Reading a nanobody interface, mutation by mutation

The binder covers a largely hydrophobic patch of helices and adjoining loops on a Ner winged helix-turn-helix DNA-binding domain-containing protein from Gammaproteobacteria. All structures and outcomes here come from computation, and none from experiment.

Target: MNHDQIKKALHDKGLTFTALAKASGKKYQTLTACSMRKVTSKPCALIIAAGLGMDVNEVFPDVEQYKSKSRKELTTGSLDKAKAALKKANLEVAVA

Starting nanobody: EVQLVESGGGLVQAGGSLRLSCVASGISLKSRILAWYRQPPGNERDWVATIMGGLLLYADSVKGRFTVSRDNAKNTLYLQMNSLEPEDTATYYCWDAYADIWGQGTLVTVSS

Structure prediction before any mutation:
Amino acid sequence: MNHDQIKKALHDKGLTFTALAKASGKKYQTLTACSMRKVTSKPCALIIAAGLGMDVNEVFPDVEQYKSKSRKELTTGSLDKAKAALKKANLEVAVA
Amino acid sequence: EVQLVESGGGLVQAGGSLRLSCVASGISLKSRILAWYRQPPGNERDWVATIMGGLLLYADSVKGRFTVSRDNAKNTLYLQMNSLEPEDTATYYCWDAYADIWGQGTLVTVSS
């Protein structure tokens, strides 16, 4: 999705980048820069995708750095390191 | 009509713990963006923690001490507060990003 599509889709849900900034402690400009592809920030991309109720790869299919899912894991060490980093950042998947 | 009601505030000694609840009516909290804010006496309302989709987000000042969670069956948002400090003294509010509504707040006082 491009920036204008993201902005419209948020607005259709009653959200704005201002509301996402308020909800996340992120700056408005950082979120909009991520939406515009001016910066690569997985935390900001995840926040935007969560606001849309979409997968981050659906919103940002053009950004390879956000593609973390693999059918064939490389080494267990890489997966374990990724899991540890998520726990350390207080990223816990809330079960729907 | 949508309403959020906070509870669980009170007086606690430094190092203690409290769990705040925010009960929603008129909306389902499932899959929503929900946040806790706090307003220290004489100060502005500050962001504390958010649950959004599969993400849990925390202000740096509360990381490792506070945990946000949601019980969809009870339509309730929780804030578990551990290792409380006098600086945590504030009125705590829950907020729903989609309706842009606030609860009325619950007071937490942490004594030294």
């Amino acid at each position: 999705m491009n920036h204008d599509q993201i902005k419209k889709a948020l607005h259709d849900k009653g959200l704005t980048f201002t509301a996402l900034a308020k909800a996340s402690g992120k700056k408005y400009q950082t979120l909009t820069a991520c939406s515009m592809r001016k910066v690569t920030s997985k935390p900001c991309a995840l926040i935007i995708a969560a606001g849309l109720g979409m997968d981050v790869n659906e919103v940002f299919p053009d950004v390879e750095q956000y593609k973390s899912k693999s059918r064939k894991e490389l080494t267990t060490g890489s997966l374990d390191k990724a899991k540890a980093a998520l726990k350390k950042a207080n990223l816990e998947v809330a079960v729907a | 009509e949508v309403q959020l009601v906070e509870s669980g505030g009170g007086l606690v000694q430094a190092g203690g713990s409290l769990r705040l609840s925010c009960v929603a009516s008129g909306i389902s909290l499932k899959s929503r963006i929900l946040a806790w804010y706090r307003q220290p006496p004489g100060n502005e309302r500050d962001w504390v923690a958010t649950i959004m989709g599969g993400l849990l987000l925390y202000a740096d000042s509360v990381k490792g001490r506070f945990t946000v969670s949601r019980d969809n069956a009870k339509n309730t948002l929780y804030l578990q507060m551990n290792s409380l400090e006098p600086e945590d003294t504030a009125t705590y509010y829950c907020w729903d990003a989609y309706a842009d509504i606030w609860g009325q707040g619950t007071l937490v006082t942490v004594s030294s």

Numbering runs sequentially along each chain, without an antibody scheme. Initially, the binder's Trp47, Thr50, Met52 and Trp95 surround target Ala23, while its Leu55 and Leu57 meet target Ile47. Its Ile33 and Tyr98 touch target Leu15, and its Asp100 forms a salt bridge with target Lys22. Each step makes mutations in the reference, the best binder so far, and is compared with it.

1. Q: What follows from Thr50 to Asn and Gly54 to Val in CDR2? A: Predicted binding is reduced. Thr50 packs against target Ala23 and hydrogen-bonds to its backbone, while Gly54 grazes the target's tail at Glu92 to Ala94. The variant cannot be placed reliably, so its contacts are unknown.

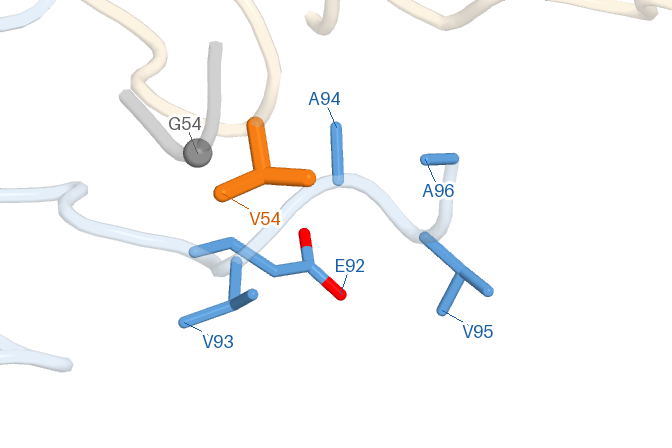
Gly54 to Val, overlaid on the earlier pose near target Glu92 to Ala96, with the old residue gray, the new orange and the target blue. Dashes in these pictures mark polar contacts in a single prediction; the text follows the consensus of the predictions, so the two can differ.

2. Q: How do Leu57 to Phe in CDR2 and Tyr98 to Asp in CDR3 fare? A: The pair underperforms in silico. Leu57 rests on target Ser24 and Ile47; Tyr98 covers target Leu15 and hydrogen-bonds to the Gly51 backbone. No dependable pose emerges to show whether the added ring or the charge is responsible.

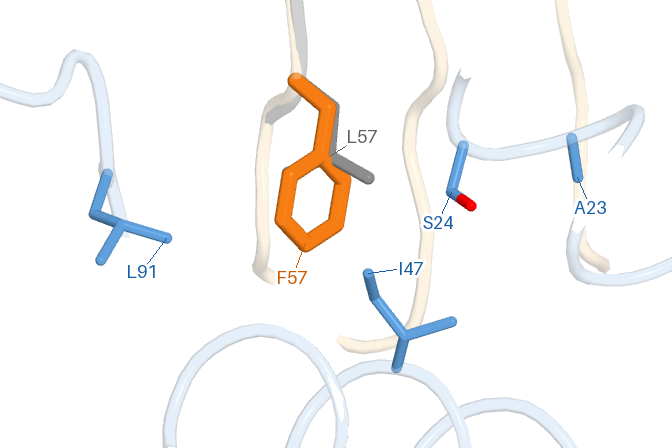
Leu57 to Phe, overlaid on the earlier pose beside target Ala23, Ser24, Ile47 and Leu91.

3. Q: What about Leu57 to Phe with Tyr98 to Arg? A: This is a predicted loss, again with an uncertain pose. Either charge near target Leu15 gives the same outcome, which may implicate the shared Phe57, although both charges could also suit that greasy spot poorly.

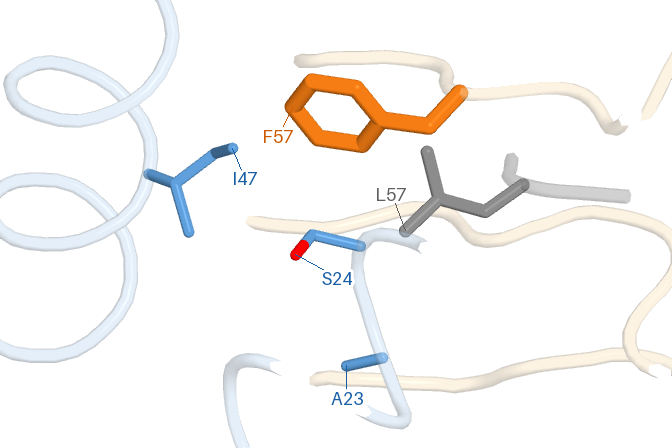
Leu57 to Phe beside target Ala23, Ser24 and Ile47.

4. Q: What comes of Thr50 to Leu and Leu55 to Ile in CDR2? A: The variant is predicted to bind worse. Leucine lacks the hydroxyl that Thr50 offers target Ala23, and isoleucine reshapes the side chain lying on target Leu46 and Ile47. Without a trustworthy pose, either explanation is tentative.

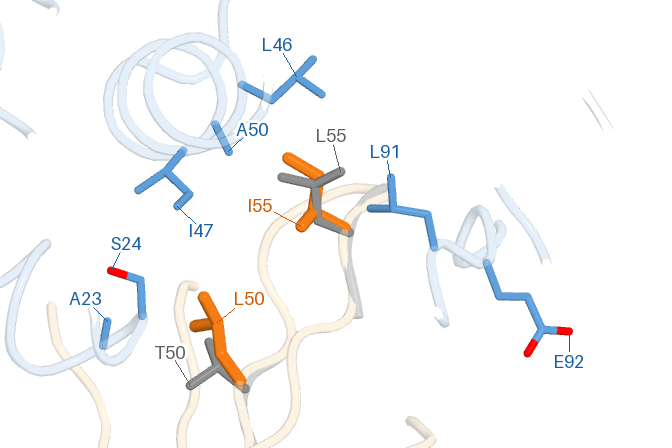
Leu55 to Ile and Thr50 to Leu, overlaid on the earlier pose near target Ala23, Leu46, Ile47 and Ala50.

5. Q: How does CDR2 respond to Gly53 to Phe, Leu57 to Tyr and Tyr58 to Phe? A: Predicted binding falls. In the reference, binder Gly53 has no lasting contact and Tyr58 only brushes target Asn90. New rings at 53 and 57 might crowd the interface, but the pose is too uncertain to tell.

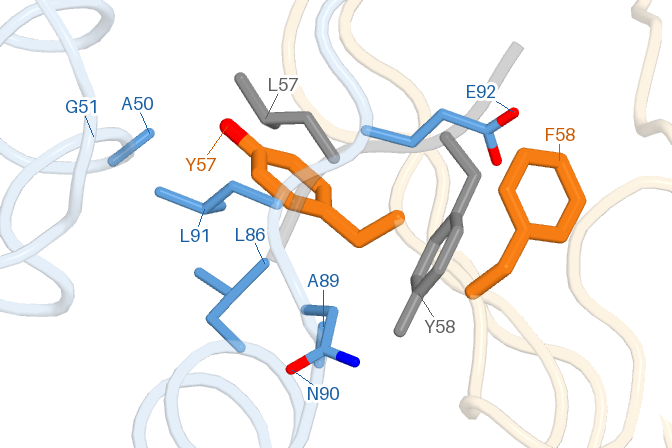
Leu57 to Tyr and Tyr58 to Phe near target Ala50, Asn90, Leu91 and Glu92.

6. Q: What does Lys30 to Arg in CDR1 do? A: Predicted binding is essentially unchanged, and Lys30 stays. Both side chains are positively charged, and neither keeps a contact with the target.

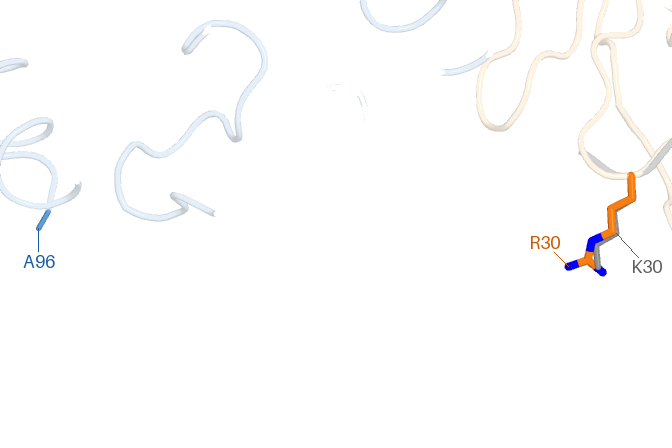
Lys30 to Arg with target Ala96.

7. Q: What happens with Thr50 to Ser, Leu57 to Lys and, in CDR3, Ala97 to Tyr? A: The trio is predicted to bind more weakly and finds no reliable pose. Serine drops a methyl group beside target Ala23, lysine brings charge toward target Ile47, and tyrosine adds bulk where Ala97 skims target Gly14 and Leu15. Any of these could matter.

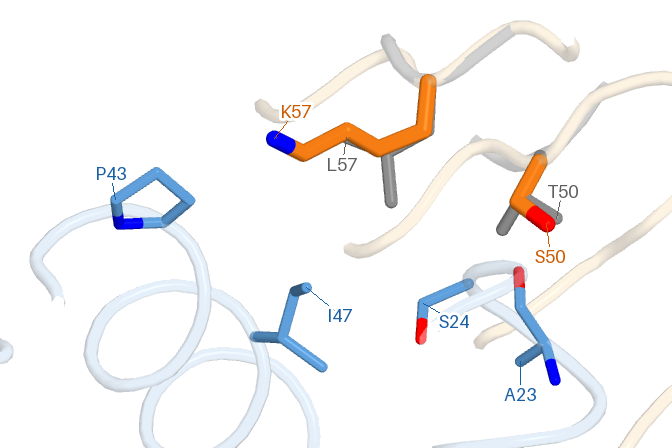
Leu57 to Lys and Thr50 to Ser, overlaid on the earlier pose near target Ala23, Ser24, Pro43 and Ile47.

8. Q: How do Leu29 to Ile in CDR1, Gly53 to Asn and Tyr98 to Asn fare? A: They bring a large predicted gain and form the new reference. Asn53 packs on target Ala50 and hydrogen-bonds to its backbone, where glycine had no steady contact. Asn98 keeps the contact with target Leu15 but bonds to the backbone of Lys13 instead of Gly51. Binder Trp95 also reaches target Ala19, while position 29 stays out of contact. Small amides plausibly suit this exposed backbone, though no mutation is tested alone.

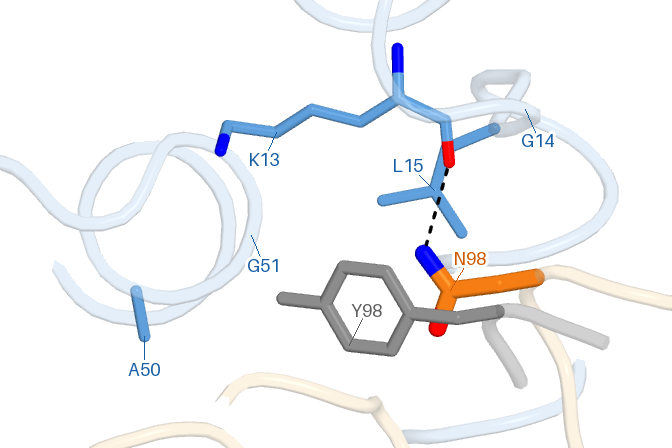
Tyr98 to Asn among target Lys13, Gly14, Leu15, Ala50 and Gly51.

9. Q: What about Ser31 to Asn in CDR1, with Gly54 to Asp and Leu56 to Pro? A: The variant underperforms in silico. Position 31 makes no steady contact either way, while 54 and 56 lose their light touch on the target's tail. Binder Leu55 and Leu57 both leave target Ile47, suggesting that proline or the new charge disturbs CDR2.

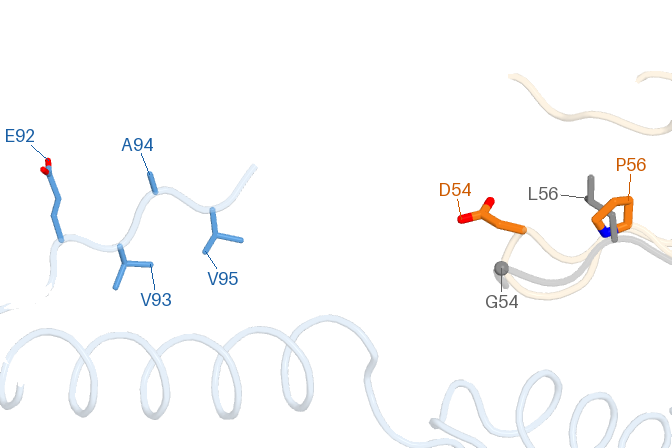
Leu56 to Pro and Gly54 to Asp near target Glu92 to Val95.

10. Q: What follows from Arg32 to Gln in CDR1 and Ala99 to Leu in CDR3? A: Predicted binding is improved, and both join the reference. Neither position steadily touches the target before or after, and binder Trp95 loses target Ala19. The contacts do not explain the gain.

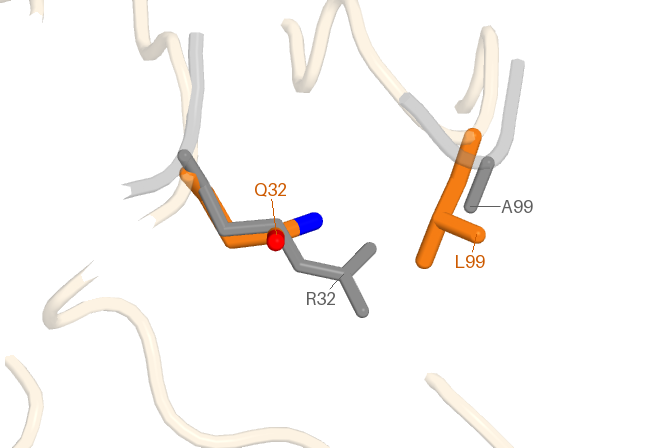
Arg32 to Gln and Ala99 to Leu, with no target residue close enough to draw.

11. Q: How do Leu57 to Phe and Ala97 to Pro perform? A: The pair is predicted to bind far worse. Phe57 keeps target Ile47 and Leu91 but exchanges Ser24 for Ala50, while Pro97, like alanine, only grazes the target. Binder Met52 moves from target Ile47 to Leu20 and Gly51, Leu55 leaves target Leu46, and Asn53 loses its hydrogen bond. The ring may displace its neighbors, though proline could contribute.

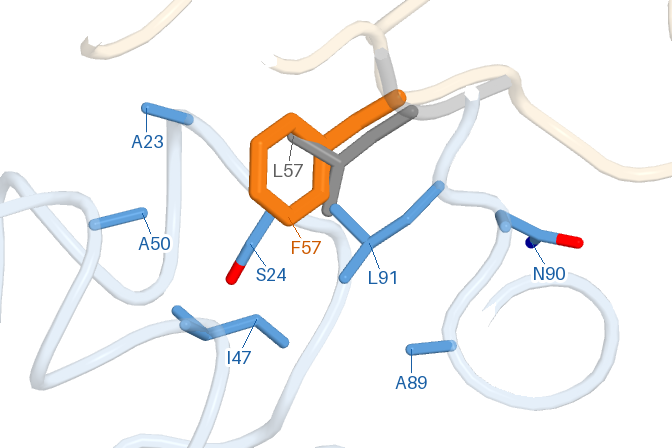
Leu57 to Phe among target Ser24, Ile47, Ala50 and Leu91.

12. Q: What results from Gly54 to Leu and Leu57 to Ile? A: Predicted binding stays about level, so the reference stands. Ile57 keeps leucine's contacts with target Ser24, Ile47 and Leu91, and position 54 retains a backbone hydrogen bond to target Ala94. Binder Lys63 gains a bond to target Asn90 as Asn53 loses its bond to target Ala50. A similarly sized aliphatic residue appears tolerable at 57.

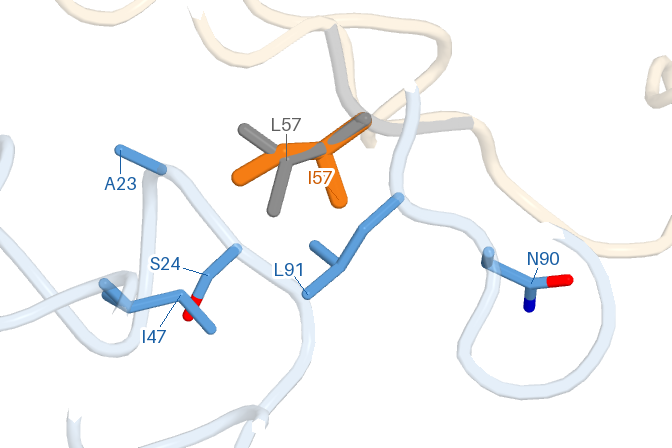
Leu57 to Ile beside target Ser24, Ile47 and Leu91.

13. Q: What do Gly54 to Thr, Leu55 to Phe and Leu56 to Ile do together? A: They produce a large predicted loss. Phe55 keeps target Ala50 but abandons Leu46 and Ile47 for Leu91. Binder Leu57 also leaves target Ile47, and Asn53 stops packing on target Ala50. Positions 54 and 56 keep their backbone bonds to the tail, and binder Tyr58 and Lys63 add bonds to target Asn90. Tail contacts apparently cannot replace packing on the helix.

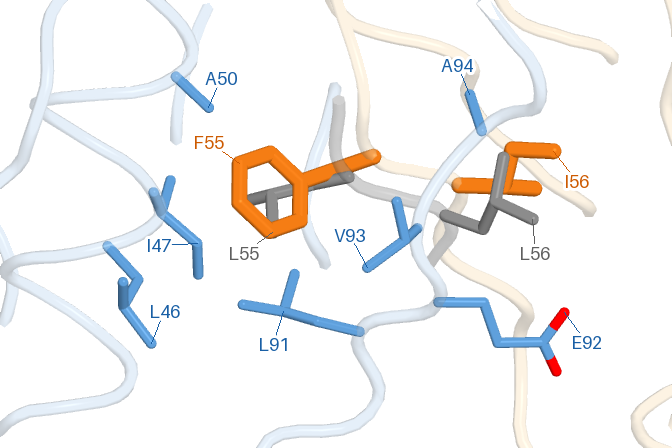
Leu55 to Phe and Leu56 to Ile near target Leu46, Ile47, Ala50 and Leu91 to Ala94.

14. Q: What is the effect of Met52 to Ser in CDR2? A: Predicted binding is greatly reduced. Methionine lies against target Ile47 and Ala50, whereas short, polar serine scarcely reaches Ala50. Neighboring Asn53 loses its hold on Ala50 too. This single mutation suggests that a long hydrophobic side chain both fills the site and supports the loop.

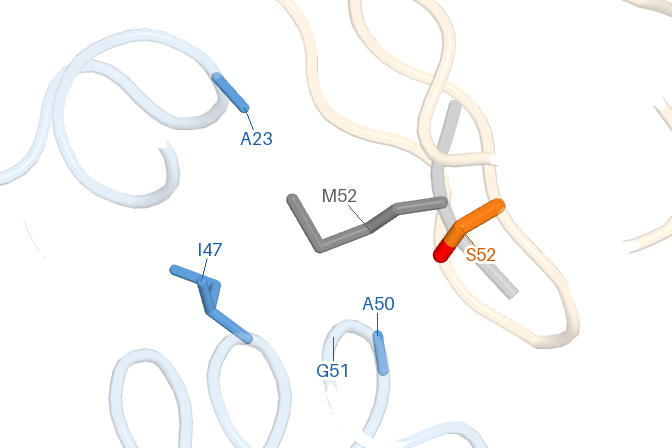
Met52 to Ser near target Ala23, Ile47, Ala50 and Gly51.

15. Q: How do Gly54 to Asp, Leu56 to Ile and Tyr58 to Phe compare? A: The variant is predicted to bind more weakly. All three positions keep their backbone bonds to the tail, Ile56 shifts its packing from target Glu92 to Ala94, and Phe58 and Lys63 add bonds to target Asn90. However, binder Leu55 leaves target Ile47 and Asn53 loses its bond to target Ala50. Weakened helix contacts may again be the cost.

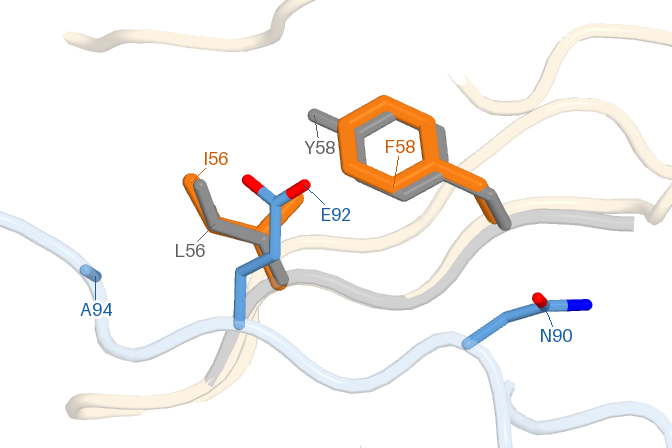
Leu56 to Ile and Tyr58 to Phe beside target Asn90, Glu92 and Ala94.

16. Q: What happens with Asp100 to Glu in CDR3? A: It underperforms in silico. Asp100 by now only brushes target Lys22, and the longer glutamate holds no contact despite its identical charge. Binder Asn53 gains target Gly53, and binder Lys63 gains target Asn90. These shifts do not clearly account for the loss.

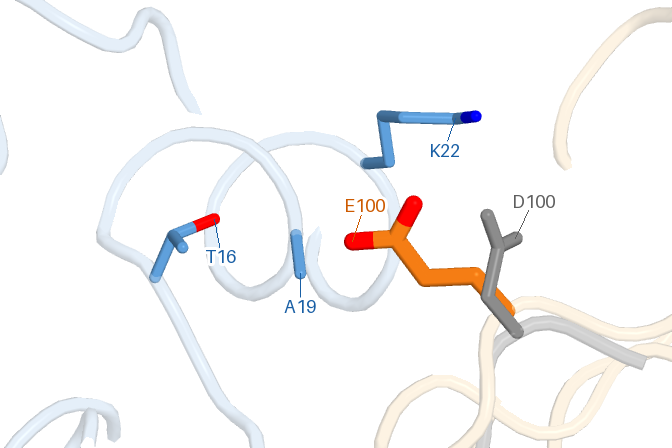
Asp100 to Glu near target Thr16, Ala19 and Lys22.

17. Q: What does Ile33 to Val in CDR1 do? A: It outperforms the reference in silico and replaces it. Both residues pack on target Leu15. Valine is one carbon smaller and may fit a tight space more comfortably, although the contacts show no difference.

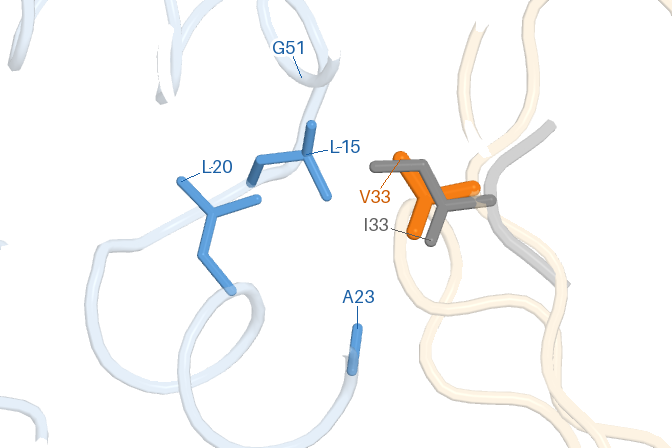
Ile33 to Val among target Leu15, Leu20, Ala23 and Gly51.

18. Q: And Val33 to Tyr? A: Predicted binding drops sharply. Tyrosine keeps target Leu15, adds packing on Gly51 and hydrogen-bonds to the Ala50 and Gly51 backbone. Yet the pose shifts, and binder Leu55 leaves target Leu46. The ring probably takes more room than the site offers, consistent with valine surpassing isoleucine.

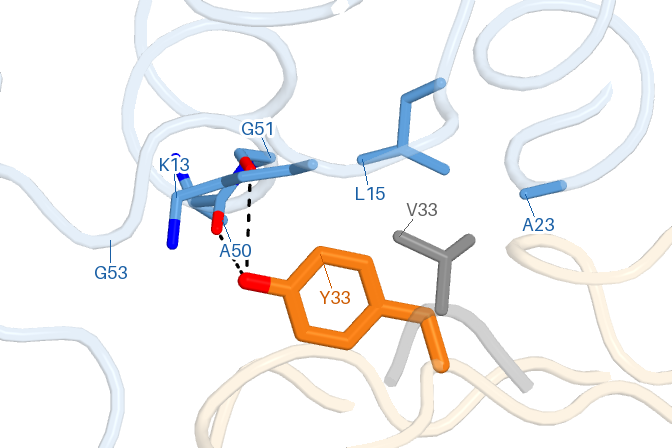
Val33 to Tyr near target Lys13, Leu15, Ala50 and Gly51.

19. Q: What comes of Met52 to Asp and Ala97 to Pro? A: The variant is predicted to bind much worse and has no credible pose. Aspartate would put a short, charged group where methionine covers target Ile47 and Ala50. That fits the serine result, but proline near target Leu15 also features in step 11 and may share responsibility.

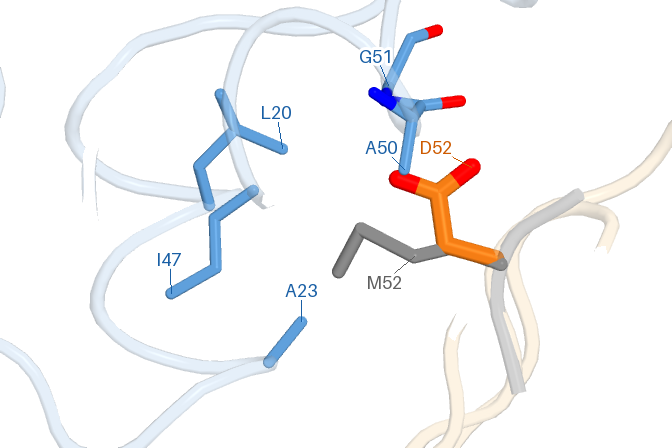
Met52 to Asp, overlaid on the earlier pose near target Leu20, Ala23, Ile47, Ala50 and Gly51.

The best design comes from step 17 and carries Ile29, Gln32, Val33, Asn53, Asn98 and Leu99. It is predicted to bind far better than the start, with a confidently modelled interface.

Final nanobody: EVQLVESGGGLVQAGGSLRLSCVASGISIKSQVLAWYRQPPGNERDWVATIMNGLLLYADSVKGRFTVSRDNAKNTLYLQMNSLEPEDTATYYCWDANLDIWGQGTLVTVSS

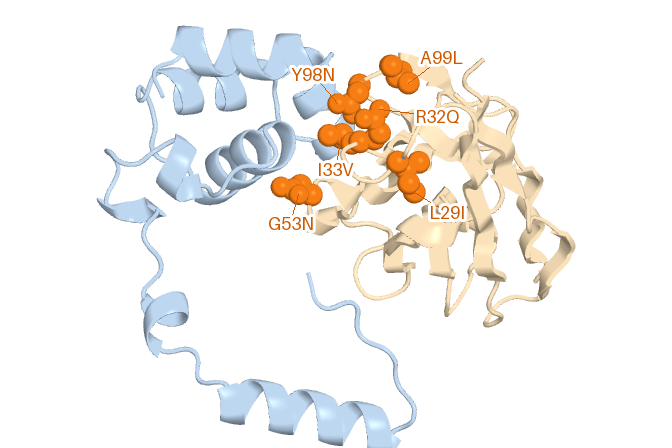
The final complex, with the target pale blue, the binder pale orange and side chains that differ from the start as orange spheres.

The predictions favor aliphatic coverage of target Leu46, Ile47 and Ala50: long Met52, Leu55, and leucine or perhaps isoleucine at binder position 57. Target Leu15 appears best served by small Val33. Around target Lys22 and Ala23, the binder keeps hydrogen bonds to the backbone from Tyr37, Trp47 and Thr50, with packing from Trp95; of these, only Thr50 is varied, always with other mutations and always at a predicted loss. At the edges, the favored design has Asn53 against target Ala50 and Gly53, and Asn98 bonded to the target's Lys13 backbone.

The predictions argue against tyrosine at binder position 33, a short polar residue at 52 and glutamate at 100. Less firmly, because they come only in combinations, they disfavor rings at 55 or 57, aspartate at 54 and proline at 56 or 97. Extra hydrogen bonds bring no predicted advantage here when packing on target Leu46 or Ile47 is lost.